# Nanobody variants against a bacterial plasmid stabilization system protein

Target, plasmid stabilization system protein: MAYAIEYSPDAVEHLDAMSARDQRRVLDSVERQLSHEPRVETRNRKPMRPNPLAPWELRIGDLRVYYDVMDAPEAVVQVLAVGIMRRNRIWIGGVEFEL

Starting nanobody, numbered sequentially along the chain: QVQLVESGGGLVQPGGSLRLSCVASGFTFSDERHVFMGWFRQAPGKEREGLSRIRVGGSIFTSYSDSVKGRFTISRDNAKNTVYLQMNSLKPEDTAVYYCARAERLSSDEGGYEYWGQGTQVTVSS

All structures and binding outcomes here are computed predictions, with no experimental measurements behind them.

## Trial 1: R105T

With R105T, the modelled complex seemed much more loosely bound than the starting one. In the binder's CDR3, R105 had hydrogen-bonded to the backbone of target D16 and M18 and rested against Q23. Threonine is probably too short to supply those bonds, and the variant could not be placed reliably on the target.

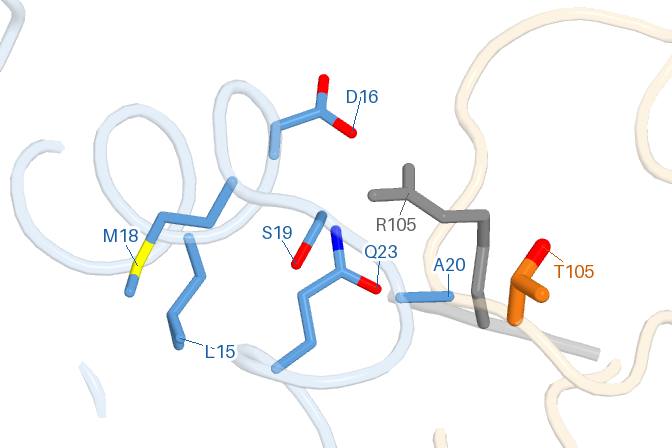
R105T near target D16, M18 and Q23, with the old side chain gray, the new one orange and target residues blue. Throughout, dashed lines are the polar contacts of just the one model drawn; the text goes by what most predictions agree on, which may be fewer bonds.

## Trial 2: S107N

In this binder, S107N reduced predicted binding. Serine and asparagine at this CDR3 position both only grazed target D16. Binder R53 gained a salt bridge to D16, so the contacts did not explain the decline.

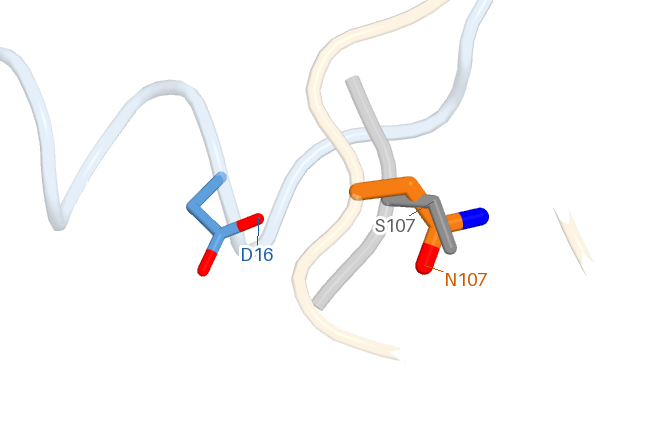
S107N beside target D16, with the old binder laid onto the new pose.

## Trial 3: R105L

The R105L variant's predicted affinity fell sharply, and no dependable pose emerged. Leucine offers hydrocarbon for packing, but its side chain cannot donate the hydrogen bonds that arginine had made to the target backbone, a likely part of the cost.

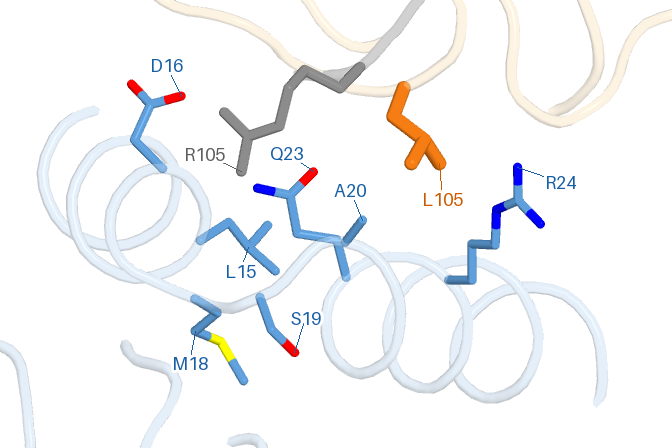
R105L among target D16, M18, Q23 and R24.

## Trial 4: R105G

Per the model, R105G probably lowered affinity by a wide margin. Glycine removed the whole side chain that had reached target D16, M18 and Q23, and may also have loosened CDR3. The binding geometry was left uncertain.

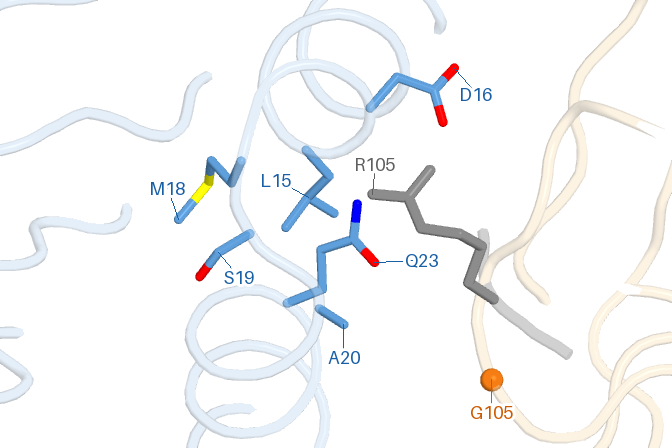
R105G near target D16, M18, A20 and Q23.

## Trial 5: R105D

With R105D, the complex was predicted to be far less tightly bound, again without a trustworthy pose. Aspartate is short and negative, plausibly a poor match for backbone carbonyls and the acidic side chain of target D16. The starting design remained the incumbent.

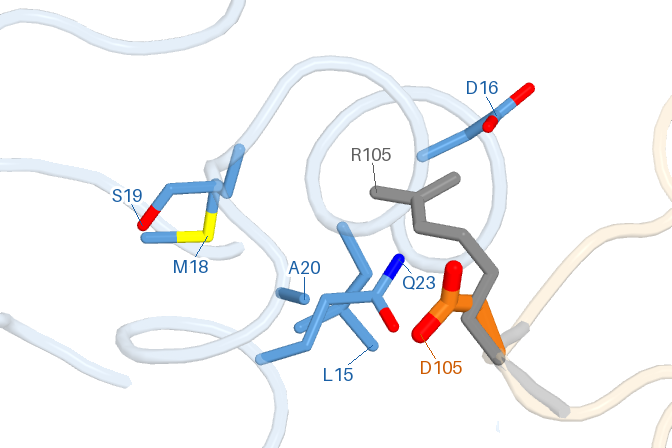
R105D near target D16, M18 and Q23, with the variant laid onto the earlier design's pose.

## Trial 6: S108K

S108K boosted this binder's predicted binding. In CDR3, S108 had hydrogen-bonded to target D16 through both backbone and side chain. Lysine lay against D16 instead, and binder R53 gained a salt bridge to the same residue.

Added positive charge may suit this acidic stretch of helix, which includes target E13. The R53 bridge alone seemed an insufficient explanation, since it had also appeared with S107N. The S108K variant became the incumbent.

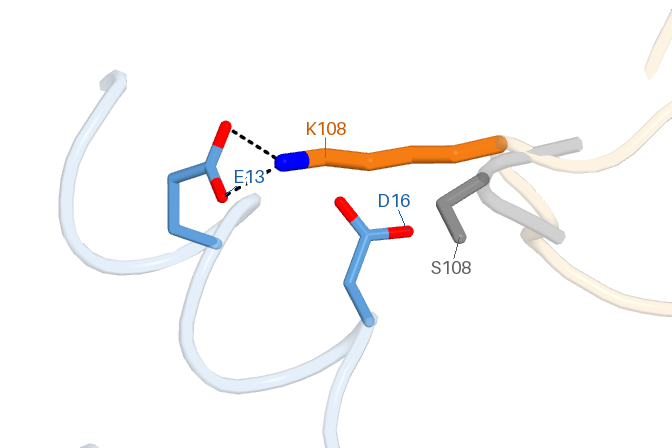
S108K beside target E13 and D16, with the old binder laid onto the new pose.

## Trial 7: S59R

The S59R variant's computed affinity dropped far below the incumbent's. In CDR2, S59 had touched target I5 and hydrogen-bonded to E31 through its backbone and side chain. Arginine leaned on I5 and E31 but bonded instead to target S35 and the backbone of Y3.

Elsewhere, binder R105 gained a bond to the backbone of target D16, while binder H34 and R55 both lost their packing against target L27. Accommodating the long side chain may have disturbed that hydrophobic contact.

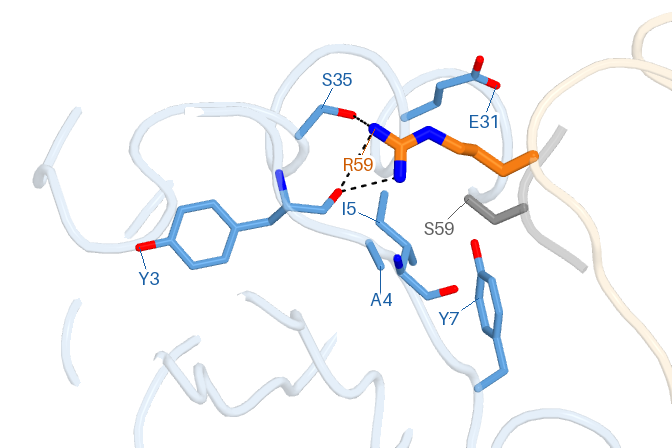
S59R among target Y3, I5, E31 and S35.

## Trial 8: F61L

According to the model, F61L probably raised affinity greatly. In CDR2, leucine sat against target Y7 and V12 just as phenylalanine had, so the contact partners did not account for the gain. A smaller aliphatic side chain may simply fit better between the target's strand and helix. F61L joined S108K in the incumbent.

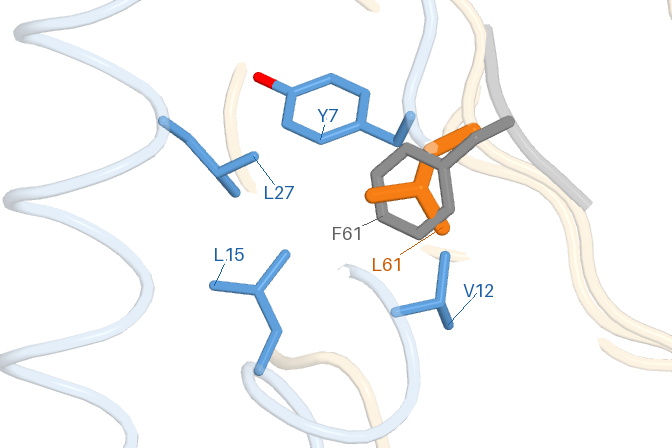
F61L beside target Y7, V12, L15 and L27.

## Trial 9: L106R

With L106R, the modelled complex seemed much looser and had no reliable arrangement. In CDR3, L106 had nestled against target L15 and D16 while its backbone bonded to Q23. Arginine presumably brought too much length and charge to a partly hydrophobic helical surface.

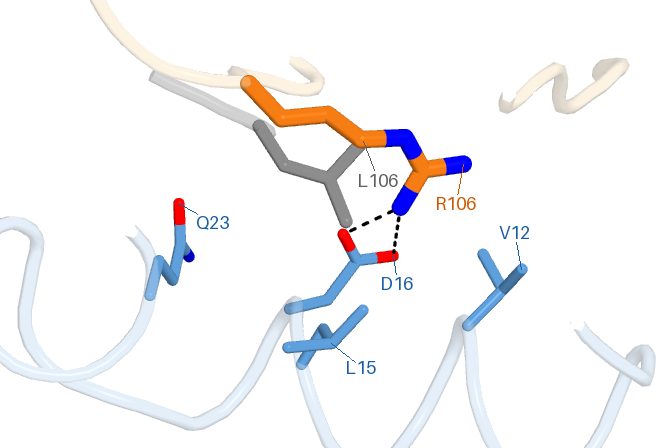
L106R near target V12, L15, D16 and Q23.

## Trial 10: F36L

In this binder, F36L cut predicted binding severely. The CDR1 phenylalanine had contacted target L27, whereas leucine made no lasting contact with the target. Binder L106 also lost its packing against target D16. The ring's reach appeared to matter here, although the same exchange had helped at binder position 61.

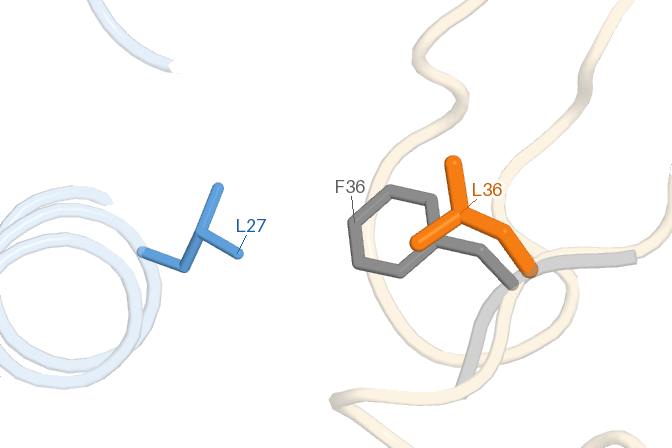
F36L beside target L27.

## Trial 11: L106F

The L106F variant's expected affinity decreased steeply. Phenylalanine kept the backbone bond to target Q23 but met V12 in place of L15 and D16. Binder L61 shifted the opposite way, from target V12 to L15. Together with L106R, this suggested that position 106 depended on leucine's shape as well as its hydrophobicity.

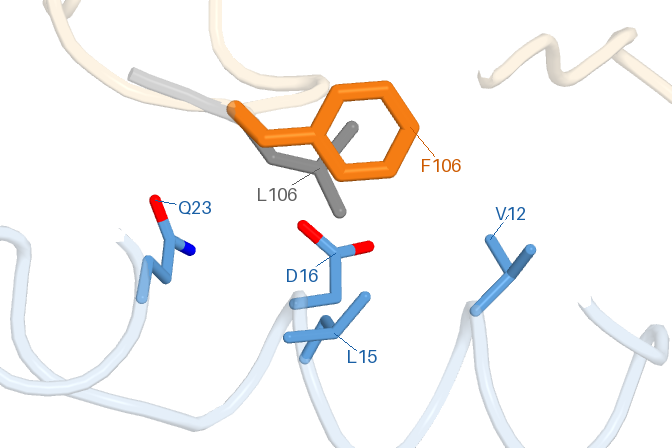
L106F among target V12, L15, D16 and Q23.

## Trial 12: S59I

Per the model, S59I probably lowered affinity. Isoleucine kept the contact with target I5 and the backbone bond to E31, but replaced serine's side-chain bond with packing. Binder R33 gained a salt bridge to target E31, and binder H34 lost its packing against target D28. As with S59R, a larger residue cost H34 a contact, suggesting limited room at position 59.

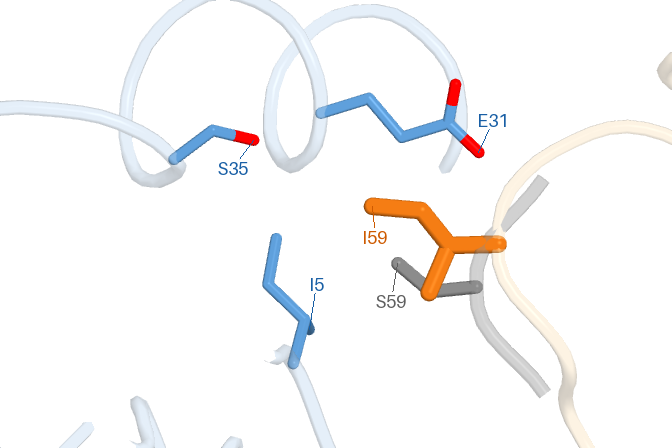
S59I near target I5, E31 and S35.

## Trial 13: R105I

With R105I, the predicted complex seemed more loosely bound. In the incumbent, R105 had bonded to the backbone of target M18 and touched A20. Isoleucine packed against A20 and Q23 without that bond, a plausible source of the loss.

The penalty was milder than for earlier substitutions here. Because the binder now carried S108K+F61L, the difference could not be assigned to isoleucine alone.

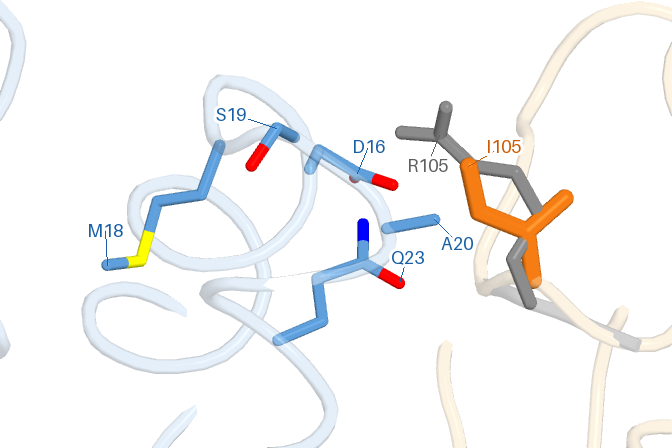
R105I beside target M18, A20 and Q23.

## Trial 14: R55L+G58S

In this binder, R55L+G58S strengthened predicted binding. Both positions lie in CDR2. L55 preserved arginine's packing against target L27 but gave up its salt bridge to E31. S58 formed a hydrogen bond to E31, which glycine had scarcely reached.

Binder R33 gained a salt bridge to target E31, while binder S59 lost both of its bonds to that residue. Binder I60 gained a backbone-to-backbone bond with target I5 and packing against E6. Closer pairing with the target's strand may explain the improvement, but neither substitution was tested alone. Both were carried into the incumbent.

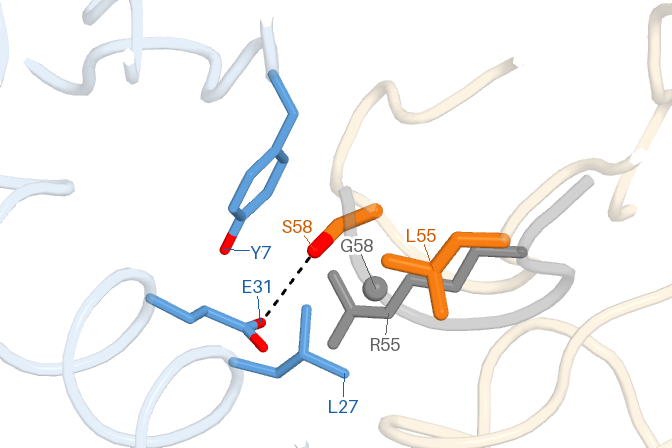
R55L+G58S near target Y7, L27 and E31.

## Trial 15: F36N+S59F

The F36N+S59F variant's computed affinity decreased drastically, and its placement on the target was unresolved. Binder F36 had contacted target L27, and binder S59 had contacted target I5. Losing the ring at 36 and adding bulk at 59 each echoed earlier losses, but their contributions here could not be separated.

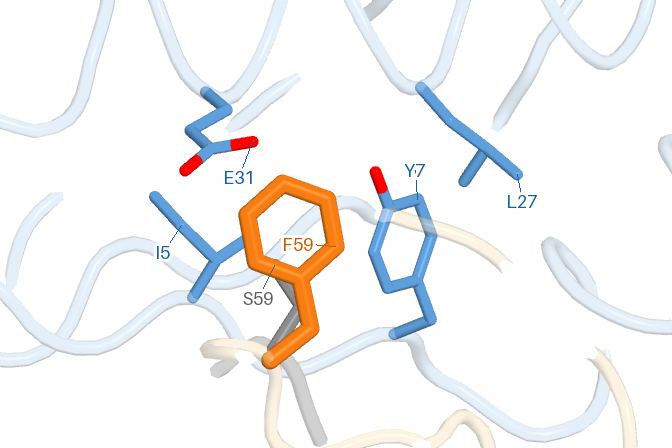
S59F among target I5, Y7, L27 and E31.

## Trial 16: S58N

By the model's estimate, S58N probably left affinity about the same. Binder S58 had hydrogen-bonded to target E31, whereas asparagine only brushed it, suggesting that this bond was dispensable. The incumbent kept serine.

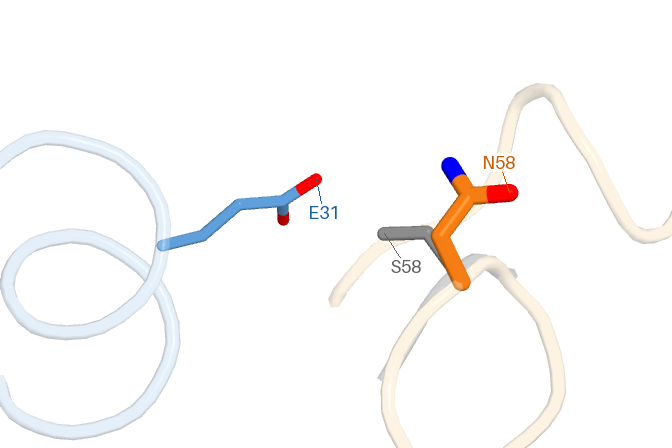
S58N beside target E31.

## R55L+G58S+F61L+S108K

The best design overall came from trial 14. It had a confidently modelled interface and was predicted to bind far better than the start.

Final sequence: QVQLVESGGGLVQPGGSLRLSCVASGFTFSDERHVFMGWFRQAPGKEREGLSRILVGSSILTSYSDSVKGRFTISRDNAKNTVYLQMNSLKPEDTAVYYCARAERLSKDEGGYEYWGQGTQVTVSS

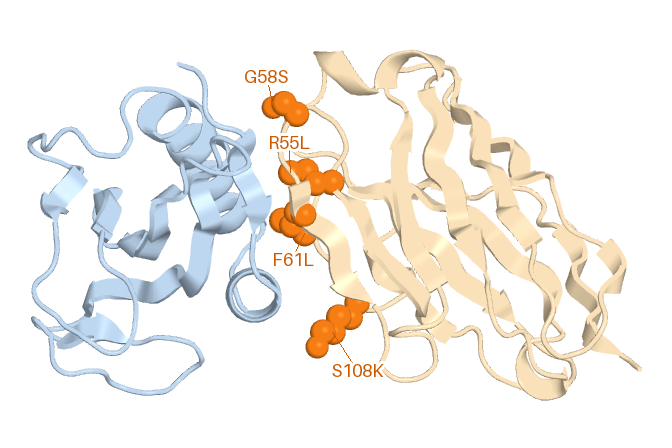
The whole final complex, with the target pale blue, the binder pale orange and the side chains of R55L+G58S+F61L+S108K as orange spheres.

## What the predictions favored

On the target's hydrophobic surface, the predictions favored closely sized nonpolar side chains. Binder F36 and L55 met target L27, binder L61 met target Y7 and V12, and binder L106 met target V12 and L15. Phenylalanine was preferred at 36, and leucine at 61 and 106.

Along the target's strand, they favored a small serine at binder position 59, next to I60, whose backbone paired with target I5 and Y7. At binder position 105, arginine bonded to the backbone of target M18 and outranked every replacement tried.

Around the acidic helices, the favored design presented basic and polar groups. Binder K108, R53 and R33 formed salt bridges with target E13, D16 and E31, respectively, and binder H34 bonded to target D28. Of these binder positions, only 108 was varied. Position 58 accepted serine or asparagine.

The predictions argued against replacing binder R105, removing the ring at 36, enlarging 59, or putting arginine or phenylalanine at 106. They also cautioned against judging a variant by one new salt bridge or hydrogen bond, since several variants gained one and still ranked lower.